Tuning a minibinder against a Saccharomonospora response regulator

The target is a Saccharomonospora response regulator with a CheY-like receiver domain and a winged-helix DNA-binding domain.

Target sequence, which may cover just one domain: MVATRVLALENDPGAALALRLTFERAGYEVVLSFDGQSGPRLAGEQRPDLVVVDCELLGADPRPLLDRIRDRADVPMLLLTSPHLAENGYEGADGWLARPFTGEELLAEVEALLHPAGSDRG

Starting binder sequence: MTIEERREAFYQKAKRDFEEIMDGLLAKTLADPGVNKLSEIKFLPRGKKGANYMIPFLRGQKISKENIADFRRVVKEMRKKYKRKFKKRLN

This is the structural model for those sequences.
């Protein structure tokens, strides 16, 4: 069985390690991108099933980056953000999580994005 | 396998993974001609407070408080190692 692949855009090494450990323990394969310029290229090349973007640690408005990723891959995108930014929503993403959150909350949101509302599983 | 053996395996994997991440960031940073000071290196963890991003990810059913402590130790050790490594490379 081919593992579900997550591309994570994260430039803080501690957060990157935490994401890798969390996803791998849940059975996902993880590809890390350490800057926003590599993200769209890797989305096309690595063919992930889902993309996670940590906009708080990347520092900029994520919308242009999300658009560029969408141009290369038609997959769900999850934003990791702050409570302040979460109040405004993100039109370019399929979901978001505001800090603080747990690994369980992260995995639950990822599962929901991979299996959208209205899908039944047996 | 004992609890101690599982804890050691977690620590060694976290250490290997962090080294891989830090080596990748080092290579990217050294390829950027604009980086010439240690203060411009944003990926170095900031000790105990810098680990705060990691606690929510690690809380949960499958990550013990002992593994969280091991994770914090890995982050602290790697910060020291790579700060010295970058300082040496930046002259």
């Amino acid at each position: 069985m081919v593992a579900t692949r997550v591309l994570a855009l994260e430039n803080d090494p501690g957060a990157a390690l935490a994401l890798r450990l969390t996803f791998e323990r849940a059975g996902y394969e993880v590809v890390l991108s350490f800057d926003g310029q590599s993200g769209p290229r890797l989305a096309g090349e690595q063919r992930p099933d889902l993309v996670v973007v940590d906009c708080e640690l990347l520092g900029a408005d994520p919308r242009p980056l999300l658009d560029r990723i969408r141009d290369r891959a038609d997959v769900p995108m999850l934003l990791l953000t702050s409570p302040h930014l979460a109040e405004n929503g993100y039109e370019g993403a399929d979901g978001w999580l505001a800090r603080p959150f747990t690994g369980e909350e992260l995995l639950a949101e990822v599962e929901a994005l991979l299996h959208p509302a209205g899908s039944d599983r047996g | 396998m004992t609890i101690e053996e599982r804890r050691e395996a977690f620590y060694q994997k976290a250490k290997r993974d962090f080294e891989e991440i830090m080596d990748g960031l080092l290579a990217k940073t050294l390829a950027d001609p604009g980086v010439n000071k240690l203060s411009e290196i944003k990926f170095l963890p900031r000790g105990k407070k810098g680990a705060n991003y990691m606690i929510p990810f690690l809380r949960g059913q499958k990550i013990s408080k002992e593994n969280i402590a091991d994770f914090r130790r890995v982050v602290k050790e790697m910060r020291k190692k790579y700060k010295r490594k970058f300082k040496k490379r930046l002259n």

All structures and binding outcomes here are computed predictions, not measurements.

True or false: Phe71Tyr, at a spot on the binder's third helix that rests against target Leu17, would boost predicted affinity? False; it stays about level, and the starting design remains our template. The tyrosine keeps target Leu17, adds Ala18 and hydrogen bonds to the Gly14 backbone. Binder Met54 and Gln61 also gain contacts, while Lys13 loses target Leu21. The new hydrogen bonding may only repay the cost of displacing water.

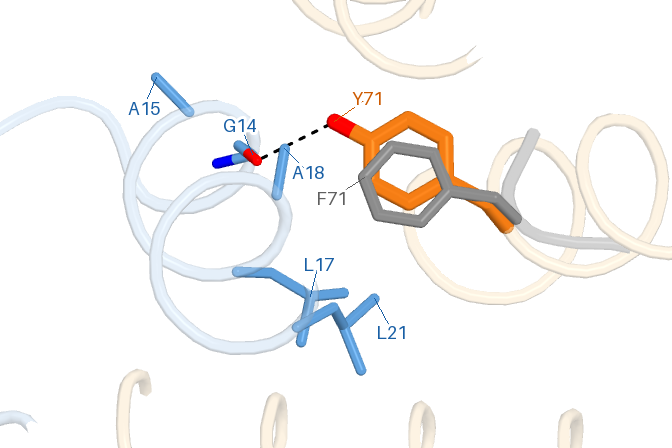
Phe71Tyr, with the old side chain in gray, the new one in orange, and target residues including Gly14, Leu17 and Ala18 in blue. The close-ups each come from a single predicted structure, whose polar contacts are dashed; the description keeps to bonds found in a majority of the models.

Binder Phe43, in the second helix, lies against target Pro13. If we introduce Phe43Tyr, should we expect an improvement? No, expect no meaningful difference, so the template stays. The ring now meets target Asn11 instead, and binder Tyr53 gains a hydrogen bond to target Arg99. It looks like an even trade.

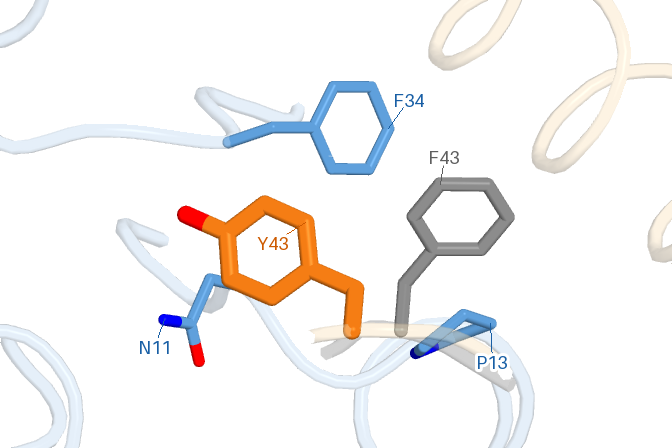
Phe43Tyr beside target Asn11, Pro13 and Phe34.

Ile21, in the binder's first helix, nestles among target Pro13, Ala16, Leu17, Leu32 and Phe34. How does Ile21Tyr compare with the template? It probably underperforms, and is dropped. The mutant cannot be placed reliably on the target, leaving no new contacts to inspect. A hydrophobic patch that suits isoleucine may have little room for a long ring with a polar tip.

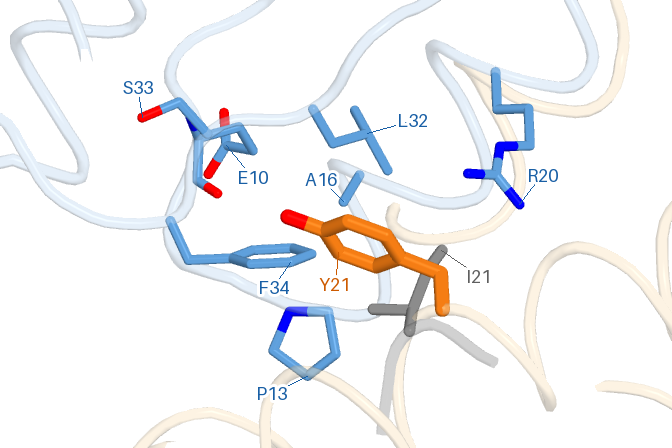
Ile21Tyr laid onto the template's pose, near target Pro13, Ala16, Leu32 and Phe34.

Does predicted binding get better or worse with Gly47Lys, at a position in the binder's second helix that has no lasting contact with the target? Most likely neither, and the glycine stays. The lysine finds no partner either, which may explain the indifference. Elsewhere, binder Tyr53 picks up target Glu56 and binder Gln61 meets target Thr22, while binder Lys13 lets go of target Leu21.

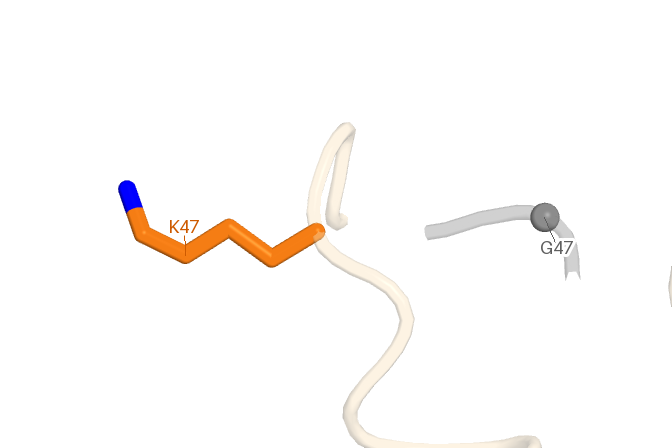
Gly47Lys with the old binder laid onto the new pose and no target residue near enough to draw.

Val74, in the binder's third helix, also has no regular partner on the target. True or false: Val74Thr would raise predicted affinity? True, by a large margin, and this mutant becomes the template. The threonine itself stays out of the interface. Binder Asp17 and Met54 gain contact with target Leu17, and binder Tyr53 with target Asp12. Meanwhile binder Glu20 loses its salt bridge to target Arg20, and some packing on target Leu21 and Ala16 disappears. Swapping a methyl for a hydroxyl may alter how the helices settle, though the contacts do not clearly explain so large a gain.

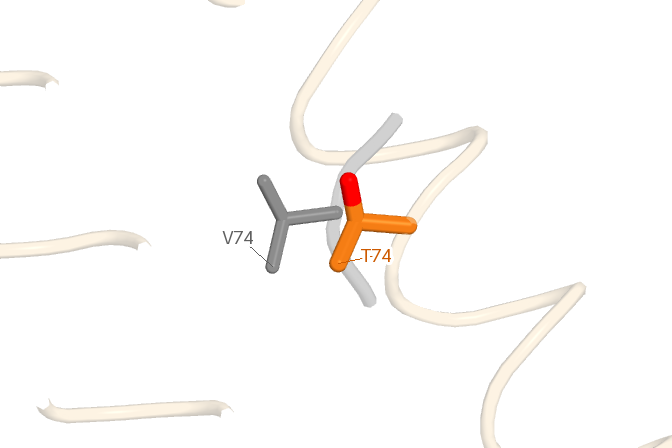
Val74Thr with the old binder laid onto the new pose and no target residue within drawing range.

Met54, in the binder's second helix, covers target Gly14, Leu17 and Ala18. Should we expect Met54Thr to improve the binder? No, expect a steep decline, so methionine stays. No trustworthy bound arrangement emerges. Threonine is short, branched and polar, and probably cannot fill the space that a flexible methionine occupies over the target's small glycine and alanine.

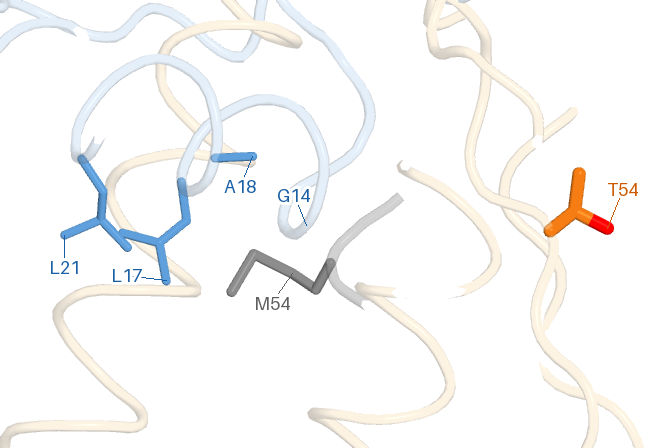
Met54Thr laid onto the template's pose, with target Gly14, Leu17, Ala18 and Leu21.

One helical turn along, binder Phe57 presses on target Ala18 and Leu21. How does Phe57Gln measure up against the template? It probably falls short, and is not kept. The glutamine only grazes target Ala18 and the binder shifts. Binder Phe71 gains target Leu17 as binder Asp17 loses it, and binder Tyr53 leaves target Asp12. A polar amide seems a poor substitute for a broad ring on this nonpolar surface.

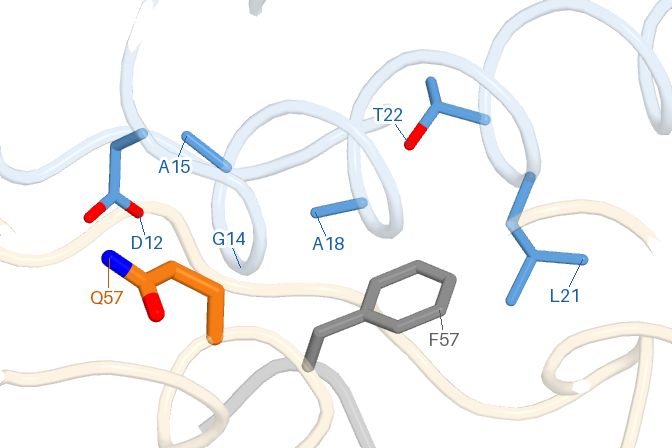
Phe57Gln among target residues including Ala18, Leu21 and Thr22.

In the template carrying Thr74, binder Ile21 touches target Pro13, Leu17 and Phe34. Does modelled binding get better or worse with Ile21Tyr in this setting? Much worse, most likely, and isoleucine stays. Again the mutant has no dependable placement. A loss in both backgrounds suggests that the trouble is local, probably the fit of tyrosine itself.

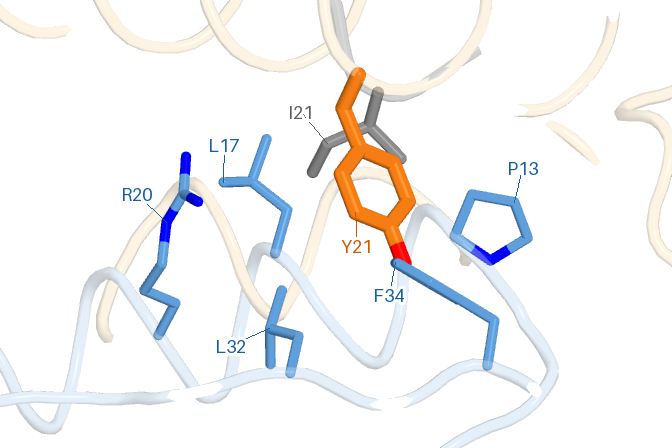
Ile21Tyr laid onto the template's pose, with target Pro13, Leu17, Arg20, Leu32 and Phe34.

True or false: Lys49Asn, at a site in the binder's second helix with no persistent target contact, would boost predicted affinity? False; it goes down, and the change is discarded. The asparagine does not engage the target either, yet the binder sits differently. Asparagine favors helices less than lysine does, so it may unsettle a helix that supplies much of the interface.

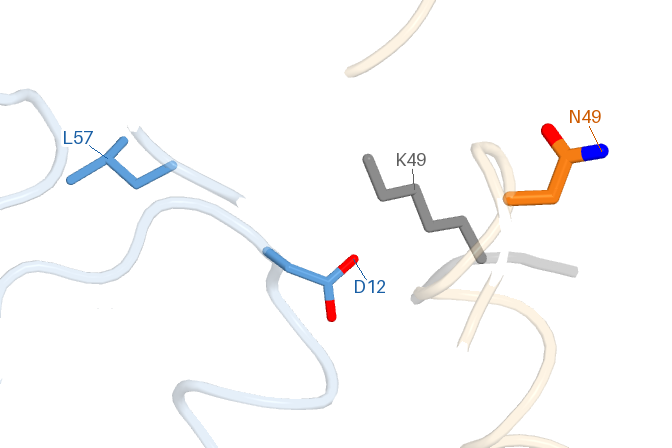
Lys49Asn with target Asp12 and Leu57.

Binder Leu25, in the first helix, leans on target Pro13 and Phe34. If we introduce Leu25Glu, should we expect a better binder? No, expect much the same, and leucine is retained. Glutamate gives up target Pro13 but still lies against Phe34. Its methylene groups may provide enough packing while the charged end stays in water.

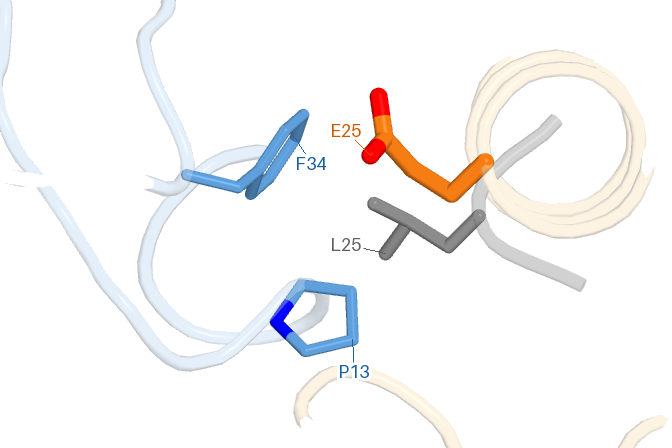
Leu25Glu next to target Pro13 and Phe34.

On the same helix, binder Lys13 now only brushes target Leu21 and Glu24. How does Lys13Gln fare against the template? It probably matches it, and is not adopted. Glutamine holds no lasting contact with the target, but the lysine apparently has little to lose in this template.

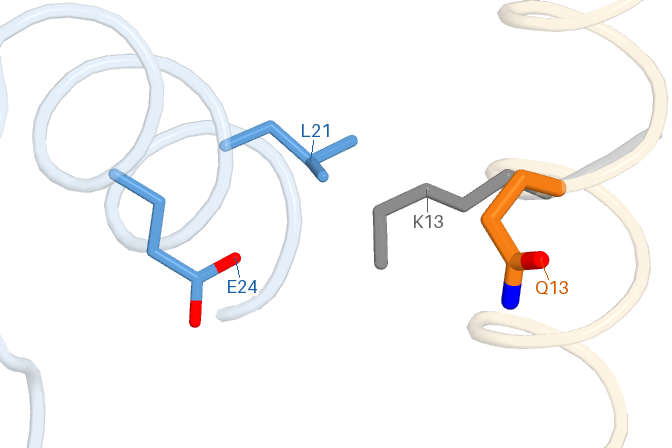
Lys13Gln with target Leu21 and Glu24.

Binder Asp17, in the first helix, touches target Leu17 and forms a salt bridge with target Arg20, while binder Lys42, in the second, has no steady partner. Does predicted binding get better or worse with Asp17Glu + Lys42Ala? Better, most likely, and both changes enter the template. Glu17 keeps the packing and the salt bridge, despite lying near the like-charged target Glu24. Ala42 stays clear of the target, and binder Phe18 loses target Pro13. The longer acid may reach the arginine more comfortably, or either change may steady its helix, but neither is tested alone, so the credit cannot be assigned.

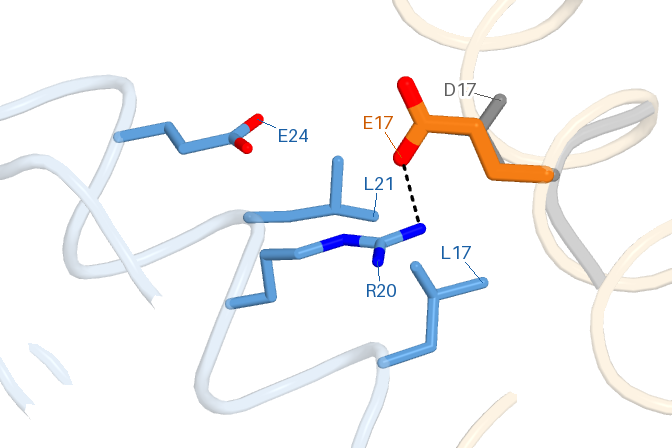
Asp17Glu with target Leu17, Arg20, Leu21 and Glu24.

Binder Pro45 sits in the second helix without a sustained target contact. True or false: Pro45Ala would increase computed affinity? True, it goes up, and the change joins the template. The alanine makes no contact of its own, but its neighbor Arg46 now hydrogen bonds to both the backbone and the side chain of target Asn11. Binder Phe18 regains target Pro13, while binder Tyr53 leaves target Asp12 and Arg99. Proline lacks the backbone hydrogen that a regular helix uses, so removing it plausibly lets this stretch relax and present Arg46.

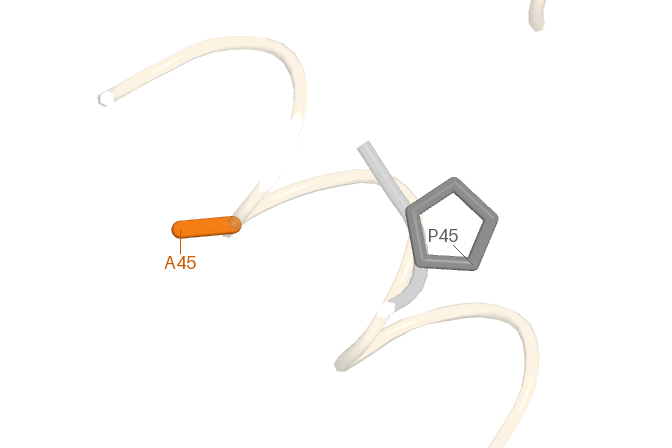
Pro45Ala with the old binder laid onto the new pose and no target residue close enough to show.

Further along that helix, binder Gln61 hydrogen bonds to target Arg25. If we introduce Gln61Glu, should we expect an improvement? No, expect a sharp decline, so glutamine stays. An acid facing an arginine looks attractive on paper, but the mutant yields no reliable complex, and so no contacts to explain the loss. One possibility is that extra negative charge is unwelcome near target Glu24.

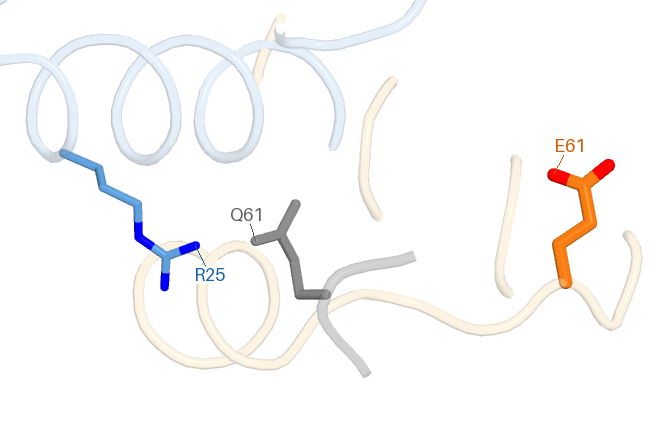
Gln61Glu laid onto the template's pose, beside target Arg25.

Ala9, in the binder's first helix, has no consistent target contact. How does Ala9Glu + Gln61Glu, which again replaces the partner of target Arg25, compare with the template? It probably underperforms badly, and neither change is kept. Where this mutant would sit is also uncertain. Gln61Glu alone is enough for a large loss, so we learn little about Ala9Glu.

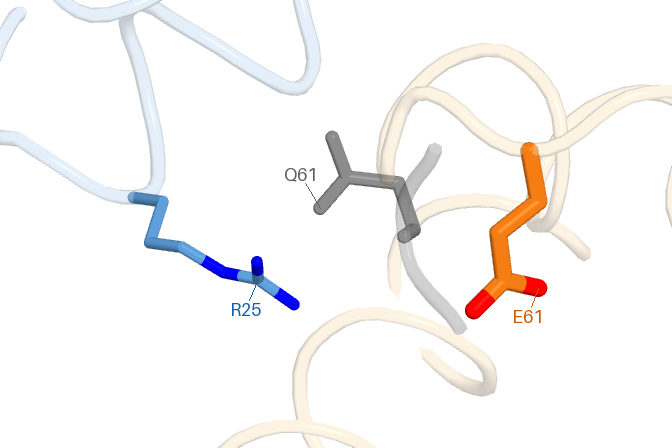
The Gln61Glu change of the double mutant, laid onto the template's pose with target Arg25.

Binder Met22, in the first helix, rests on target Pro13. Does predicted binding get better or worse with Met22Phe? Far worse, most likely, and the template is unchanged. The ring still touches target Pro13, but binder Phe18 and Ile21 both lose that residue, and Phe18 also loses target Gly14. Binder Tyr53 regains target Asp12. The rigid ring seems to keep its own contact at its neighbors' expense.

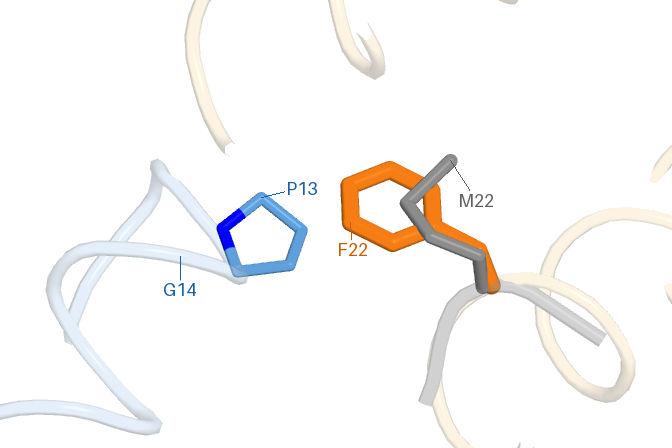
Met22Phe beside target Pro13 and Gly14.

The best design overall carries Asp17Glu + Lys42Ala + Pro45Ala + Val74Thr. It is predicted to bind far better than the starting design, and its interface is modelled with confidence.

Final binder sequence: MTIEERREAFYQKAKREFEEIMDGLLAKTLADPGVNKLSEIAFLARGKKGANYMIPFLRGQKISKENIADFRRTVKEMRKKYKRKFKKRLN

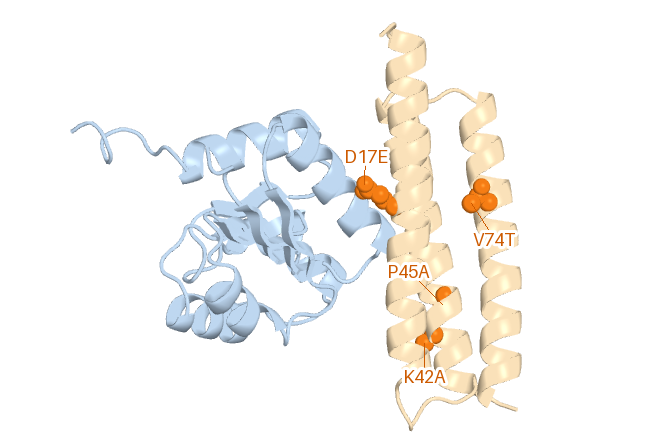
The whole final complex, with the target in pale blue, the binder in pale orange and the side chains that differ from the start as orange spheres.

The predictions favor a binder that covers the target's Pro13, Gly14, Leu17, Ala18, Leu21 and Phe34 with well-fitted nonpolar side chains. On the binder, that means a compact aliphatic residue at 21, flexible methionines at 22 and 54, and an aromatic ring at 57. Binder Phe10, Phe18 and Tyr53 add to this surface, though no mutant tests them. Position 25 is more forgiving, as is 13 in the template where it is changed.

Around that core, the favored design pairs an acid at binder position 17 with target Arg20, binder Lys13 with target Glu24, binder Arg46 with target Asn11, and a neutral glutamine at binder position 61 with target Arg25. Binder residues outside the interface matter too: the predictions prefer threonine to valine at 74, alanine to proline at 45, and lysine to asparagine at 49. They argue against bulky rings at 21 and 22, smaller polar replacements at 54 and 57, and a negative charge at 61.